The starting design is a 64-residue minibinder that lies against its target, a Bacillus phage ABA sandwich domain-containing protein, mainly through its first helix and its third and fourth strands. Every structure and binding effect described here is computed rather than measured.

Target sequence: MKMKGHVDVEQLVLLSAEQILTLSNSKFIDTVWMDWDNVSKVQSALDVFKNKGWKHDTLIKTAKQCNTSNIIAILNEYGKVMIENLHSEYGTKWFVSINYDVEMDTFYFEGEELCDALWMAVQKAIF

Starting design: MKEVEVVAESEEEFGEKLKAVFDEVEEKGIKSAAINAELNSGGERRRFIFILDAKKRKYLVFEL

Here is the predicted structure of the unmutated complex.
Amino acid sequence: MKMKGHVDVEQLVLLSAEQILTLSNSKFIDTVWMDWDNVSKVQSALDVFKNKGWKHDTLIKTAKQCNTSNIIAILNEYGKVMIENLHSEYGTKWFVSINYDVEMDTFYFEGEELCDALWMAVQKAIF
Amino acid sequence: MKEVEVVAESEEEFGEKLKAVFDEVEEKGIKSAAINAELNSGGERRRFIFILDAKKRKYLVFEL
């Protein structure tokens, strides 16, 4: 059975602007940053929109970078990550836990897809 | 993070309003901002989110 490898665009757009900014500043996510100076001219701003492809495919490319490996790497910057799999006659379930610091509680997340459980953990970590 | 709404009925108005927000962010020393933008031109409603990072002097933009 194929496992989901990265988040969906729909999951990515549910992030707040602050969460997107935090995620985009991660060294594991390579997003397309635009120069501020282009917006200082009205015509330049419009041309940048038209010519840089700031469309749905940029979201798709960003979502593909939010893959299992990159998400684990991001989470490891925040705390200790544990991943467990429960396989039963009713299907497979994934558990992801994060212990942030010596002084912090462990947080638990679960899902039928490992990627989704990891994504929930990321949303908590970049809050 | 400063949050701003922009609605424009033409590309010219859109650019002018966006520039005004970028200028305000720079003038007031605001560190980061989000612009929820809507361009209603030619009978088409297009929505964007701009996320500004003043330290980098760069921004992200996504069409929704």

On the binder's fourth strand, Arg57 and Tyr59 form backbone hydrogen bonds with Trp36 and Met34 of a target loop. Binder Phe22, Val25, Leu52 and Ala54 gather around that same tryptophan, while binder Met1 and Ile51 rest on the target helix carrying Ala17 and Leu21. This design is our first baseline, and all substitutions are in the binder.

## Design 1: A34L/L60F

Ala34, on strand 2, grazes target Ala17, and Leu60, on strand 4, lies against target Trp33. In the A34L/L60F variant, the predicted interaction is greatly weakened. The binder cannot be placed reliably. Both side chains grow, so crowding is plausible, though neither can be blamed separately.

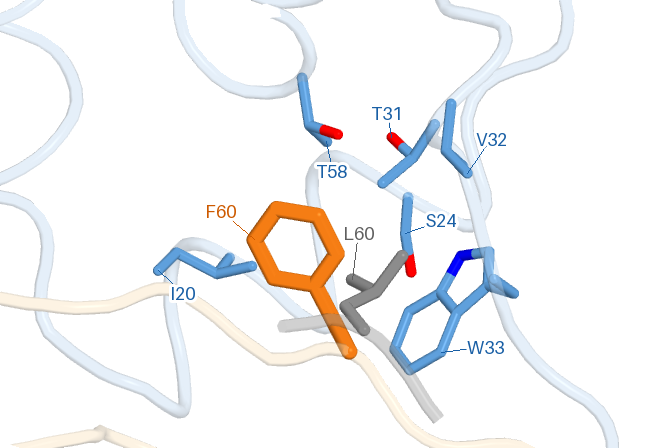
L60F near target Ser24, Thr31 and Trp33, with the old side chain gray, the new one orange and target residues blue. In every panel, a dashed line is a polar contact in that particular model; the text goes by what most predictions agree on, which may be fewer bonds.

## Design 2: K19A/E26M

On helix 1, Lys19 contacts target Ser40 and Glu26 just reaches target Trp36. K19A/E26M probably makes little difference to predicted binding. Ala19 now meets target Val39 and Met26 leans on the tryptophan, but these nonpolar contacts bring no evident net gain, and the baseline stays.

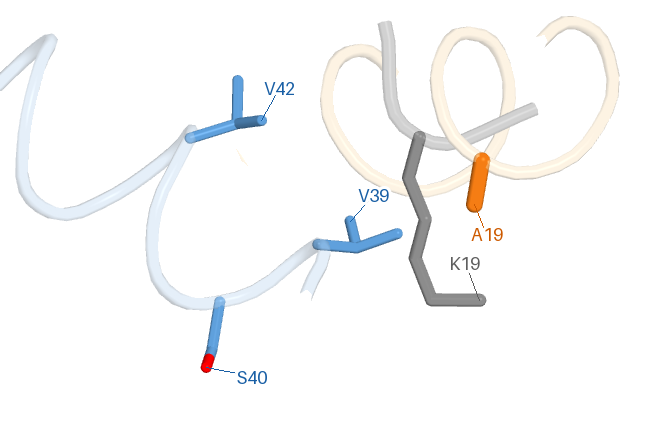
K19A beside target Val39, Ser40 and Val42.

## Design 3: E11R/E63K

Glu11, on helix 1, brushes target Lys50, and Glu63, on strand 4, rests against target Lys55. The computed effect of E11R/E63K is roughly neutral. Arg11 contacts target Gln43 and forms a salt bridge with target Asp47, a gain perhaps offset by the positive charge of nearby Lys50. Lys63 keeps the Lys55 contact.

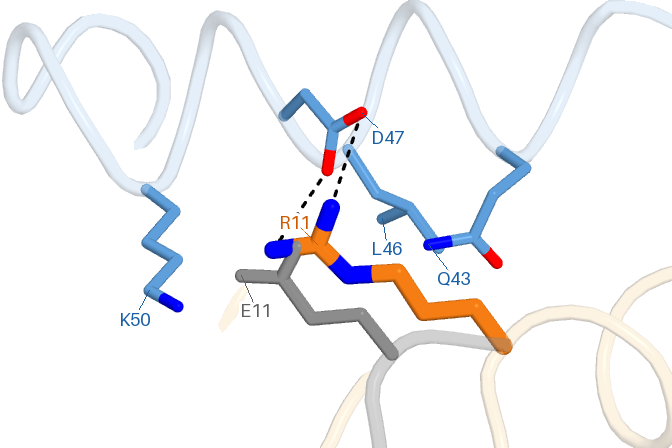
E11R among target Gln43, Leu46, Asp47 and Lys50.

## Design 4: E11M/L52E

Glu11 has only its glancing contact with target Lys50, whereas Leu52, on strand 3, sits against target Trp36. With E11M/L52E in place, the target is predicted to be engaged far worse than by the baseline. No dependable arrangement emerges. I suspect the cost of putting a carboxylate into the nonpolar cluster around the tryptophan, although L52E is not tested alone.

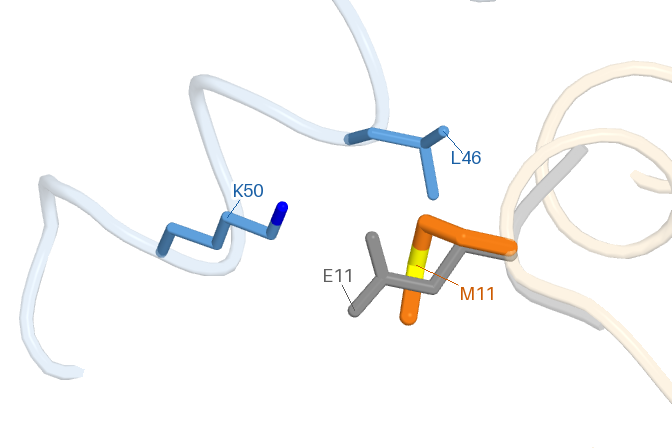
E11M laid onto the earlier design's pose, near target Leu46 and Lys50.

## Design 5: F14M

Phe14, on helix 1, lightly touches target Leu46. In the F14M variant, the modelled interaction is essentially preserved. Met14 settles more fully against the leucine, and binder Phe48 meets target Phe49. A flexible hydrophobic side chain seems to serve about as well as the ring, and the baseline keeps phenylalanine.

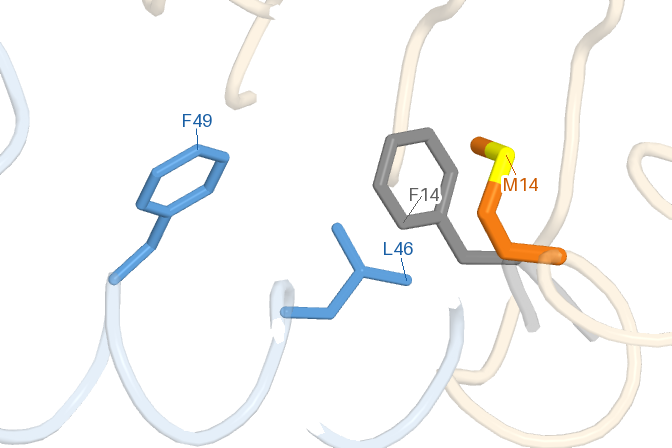
F14M beside target Leu46 and Phe49.

## Design 6: I51V/L60H

Ile51, on strand 3, spans target Ala17, Ile20 and Leu21, and Leu60 adjoins target Trp33. I51V/L60H is expected to impair binding. Val51 retains only Leu21, while His60 keeps Trp33, touches target Thr31 and hydrogen-bonds to target Ser24. The new bond may not repay the lost hydrophobic coverage, though either substitution could be responsible.

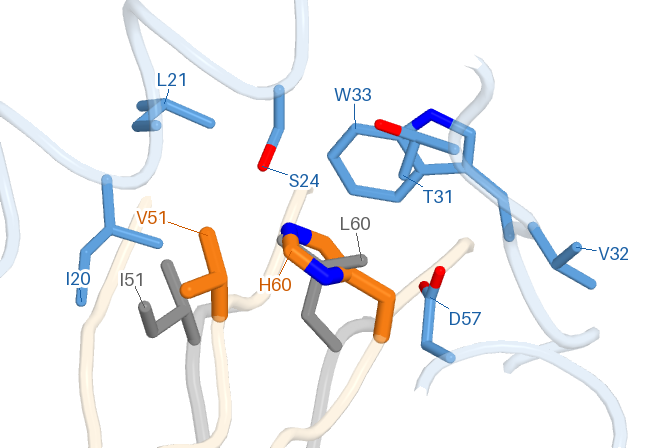
I51V/L60H with target Ile20, Leu21, Ser24, Thr31 and Trp33.

## Design 7: F50R/R57Y

Phe50, on strand 3, has no persistent target contact here. Arg57 lies along target Trp36, pairs with its backbone and forms a salt bridge with target Asp37. The prediction for F50R/R57Y is strongly unfavorable, and the binder's placement becomes uncertain. Tyrosine cannot make that salt bridge, and a charge at position 50 might disturb the binder's own packing.

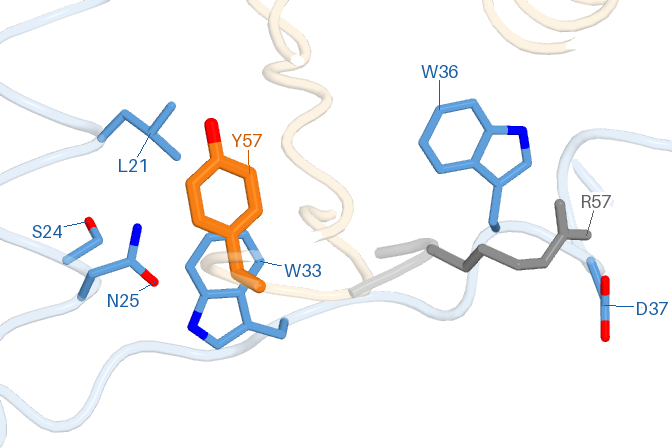
R57Y laid onto the earlier design's pose, near target Trp33, Trp36 and Asp37.

## Design 8: V25G

Val25, on helix 1, is part of the cluster around target Trp36. With V25G in place, modelled engagement is worse than the baseline's. Gly25 makes no lasting contact with the target. The substitution probably costs both nonpolar surface against the indole ring and some helix stability, since glycine loosens the backbone.

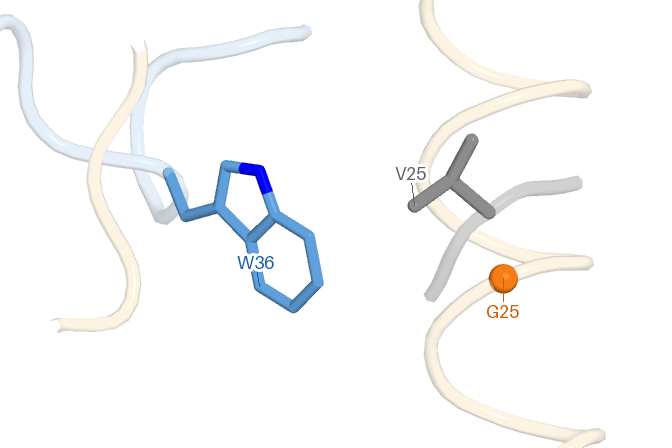
V25G beside target Trp36.

## Design 9: E16R

Glu16 is on helix 1 but makes no regular contact with the target. In the E16R variant, the predicted interaction is about unchanged. Arg16 finds no partner either, which probably explains why reversing the charge is tolerated.

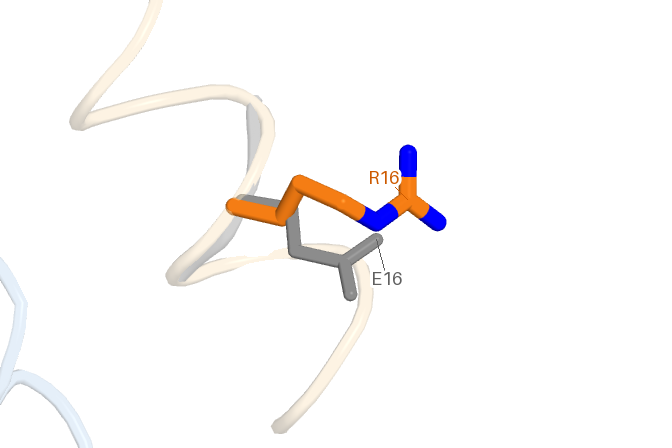
E16R with the old binder laid onto the new pose and no target residue close enough to draw.

## Design 10: E11I

Glu11, at the fringe of target Lys50, is now replaced alone. E11I probably leaves computed binding about where it is. Ile11 lies against target Gln43 and makes a backbone hydrogen bond to it, while binder Asp53 gains a hydrogen bond to target Asn25. These additions apparently count for little, and the starting design remains the baseline.

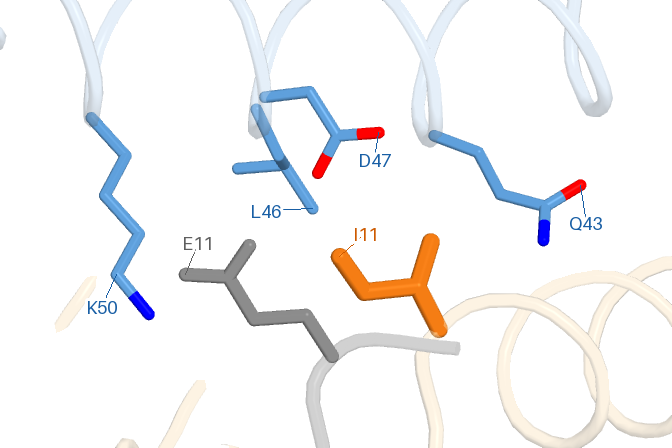
E11I among target Gln43, Leu46, Asp47 and Lys50.

## Design 11: K58R/Y59G

On strand 4, Lys58 touches target Trp33 and Met34, and Tyr59 covers target Met34, Asp35 and Trp36. For K58R/Y59G, the prediction is no appreciable effect. Gly59 loses the ring's contacts but keeps the backbone bond to Met34, and Arg58 hydrogen-bonds to target Asn25. The binder also shifts, gaining contacts with target Phe49 and Lys50, so compensation may mask a cost of losing the ring.

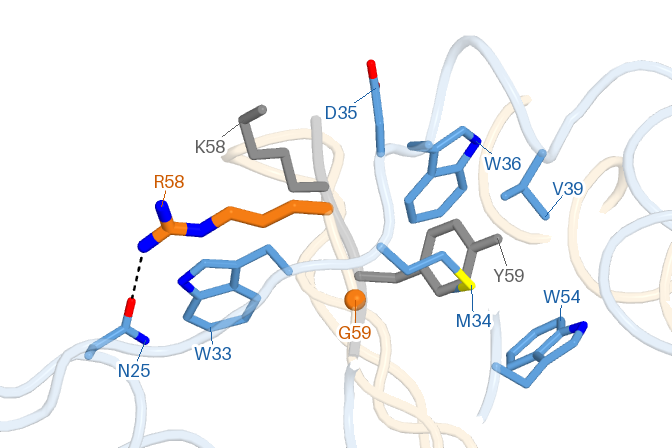
K58R/Y59G with target Asn25, Trp33, Met34, Asp35 and Trp36.

## Design 12: V7I/G15A

Val7, on strand 1, has no consistent target partner, and Gly15, on helix 1, skims target Val42. With V7I/G15A in place, the target is predicted to be engaged about as well as by the baseline. Ile7 stays off the interface and Ala15 only brushes target Val42 and Ala45, presumably burying too little extra surface to matter.

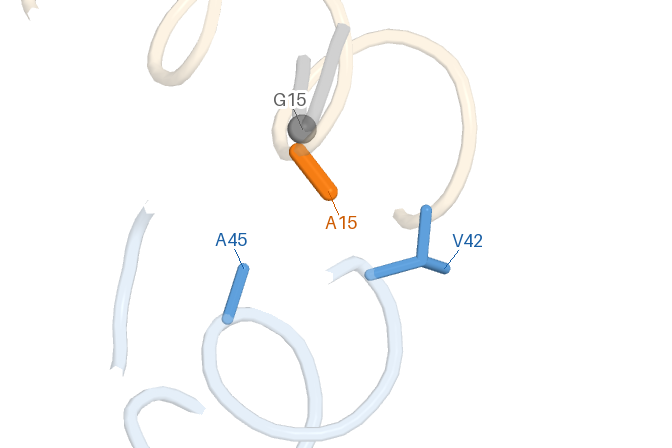
G15A near target Val42 and Ala45.

## Design 13: E11P

Glu11, still in marginal contact with target Lys50, becomes proline. In the E11P variant, the predicted interaction is strengthened, and this becomes the baseline. Pro11 rests on target Gln43, binder Asp53 hydrogen-bonds to target Asn25, and binder Val61 gains a backbone hydrogen bond to target Thr58. The Gln43 and Asn25 contacts also appear in the arginine and isoleucine variants without benefit, so the difference may lie in proline restraining the backbone early in helix 1.

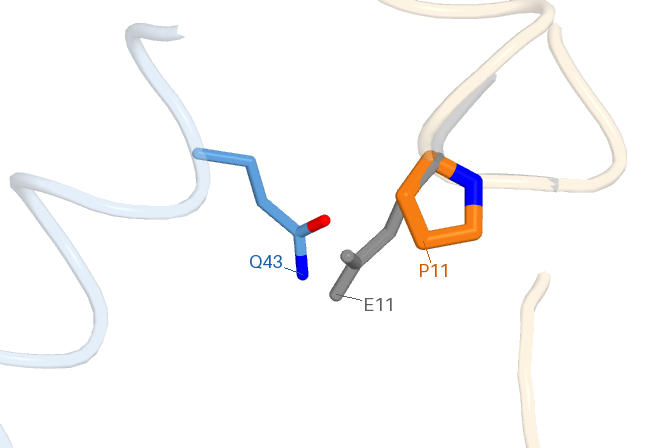
E11P beside target Gln43, with the old binder laid onto the new pose.

## Design 14: K55E/Y59F

Binder Lys55 sits in a loop without a stable target contact. Tyr59 covers target Met34 to Trp36 and, in this baseline, target Val39 and Val42. K55E/Y59F is expected to improve binding, and both substitutions join E11P in the baseline. Phe59 keeps the same partners and Glu55 still has none, so local contacts do not explain the gain. Elsewhere some contacts come and go, with binder Phe62 reaching target Leu12 and Thr62. Removing a hydroxyl near the valines might help, as might the altered charge.

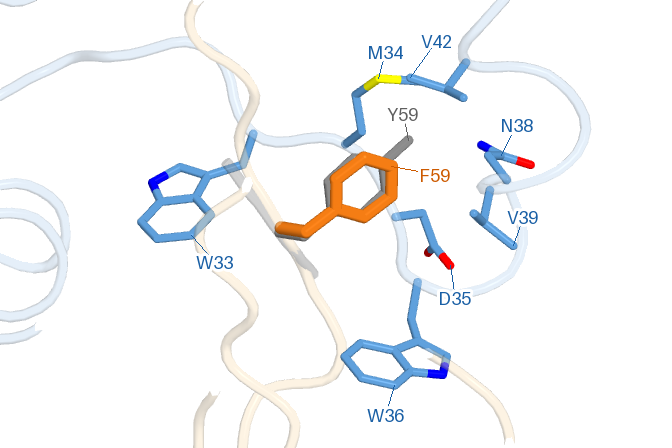
Y59F with target Met34, Asp35, Trp36, Val39 and Val42.

## Design 15: E44D/E63I

In the current baseline, Glu44 on strand 3 forms a salt bridge with target Lys50, and Glu63 grazes target Leu59. The computed effect of E44D/E63I is strongly unfavorable. The binder sits differently, with Asp44 lacking the bridge and Ile63 meeting target Ala73 and Asn76. Aspartate may be too short to reach the lysine, and isoleucine may encourage the other placement.

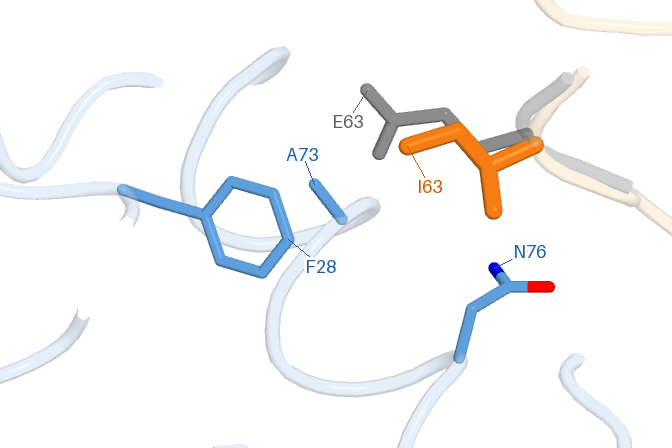
E63I near target Phe28, Ala73 and Asn76, with the old binder laid onto the new pose.

## Design 16: M1I/K58F

The binder's N-terminal Met1 lies across target Ala17, Glu18 and Leu21, while Lys58 touches target Trp33 and now hydrogen-bonds to target Asn25. With M1I/K58F in place, predicted engagement is far worse than the baseline's. There is no trustworthy complex to inspect. Phenylalanine's side chain cannot donate that hydrogen bond, and branched isoleucine may fit the target helix less well than methionine.

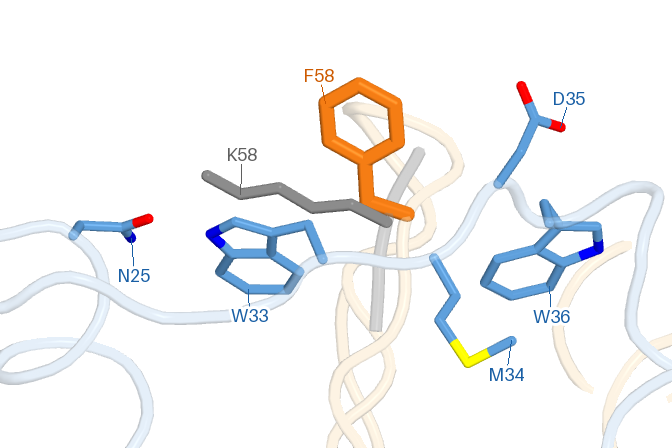
K58F near target Asn25, Trp33 and Met34.

## Design 17: E3P/E44S

Glu3, on strand 1, just reaches target Ala17, and Glu44 pairs with target Lys50. In the E3P/E44S variant, the modelled interaction is greatly weakened. Ser44 loses the salt bridge, and binder Met1 comes away from target Ala17, Glu18 and Leu21. Proline may distort the first strand and displace the terminus, compounding the loss of charge.

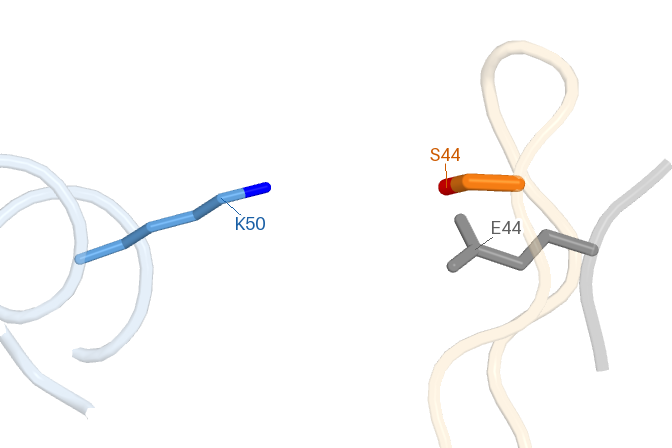
E44S and target Lys50.

## Design 18: E44Q

Glu44, the partner of target Lys50, becomes an amide of nearly the same size. E44Q probably impairs binding, according to the prediction, and is not kept. Gln44 holds no steady contact with the target. Since length is preserved and nothing else is substituted, this points to the negative charge as what holds the lysine.

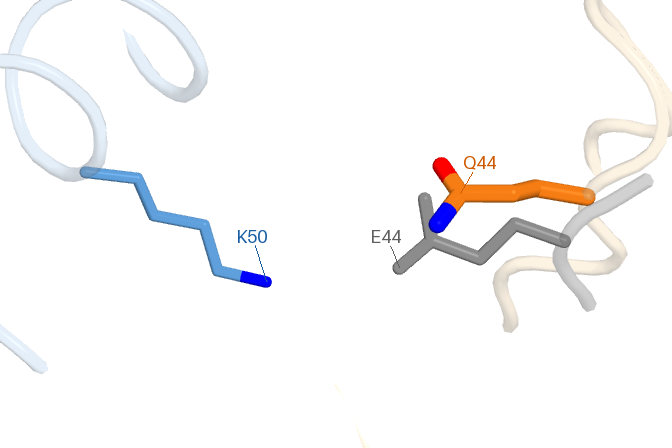
E44Q and target Lys50.

## What the target wants from a binder

The best design overall is design 14, carrying E11P/K55E/Y59F. It is predicted to bind far better than the start, with a confidently modelled interface.

Final sequence: MKEVEVVAESPEEFGEKLKAVFDEVEEKGIKSAAINAELNSGGERRRFIFILDAEKRKFLVFEL

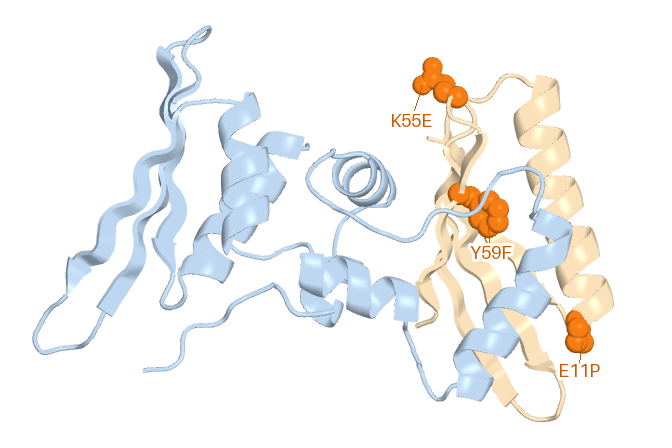
The whole final complex, with the target pale blue, the binder pale orange and the E11P/K55E/Y59F side chains as orange spheres.

The predictions favor a binder whose fourth strand pairs with the backbone of target Met34 and Trp36, and which surrounds that tryptophan with nonpolar side chains at binder positions 22, 25, 52, 54 and 59. Val25 has the most direct support. Binder Met1 and Ile51 cover the target helix around Leu21, Leu60 meets target Trp33, and Phe48, Phe50 and Phe62 extend the hydrophobic contact over other target helices.

Around this core, the predictions favor glutamate at binder position 44, with the charge and apparently the reach for target Lys50, and proline at position 11. Glu55 and Phe59 are supported only as a pair. Binder Arg57 and Lys58 supply polar partners for target Asp37 and Asn25, though neither is tested alone.

They disfavor glycine at position 25 and removing the charge at 44. Paired substitutions also warn, less specifically, against charges at 50 or 52, rings at 57, 58 or 60, a shorter side chain at 51, and disturbing the N-terminus. The substitutions tried at binder positions 7, 14, 15, 16, 19 and 26 change predicted binding little, even where they add contacts.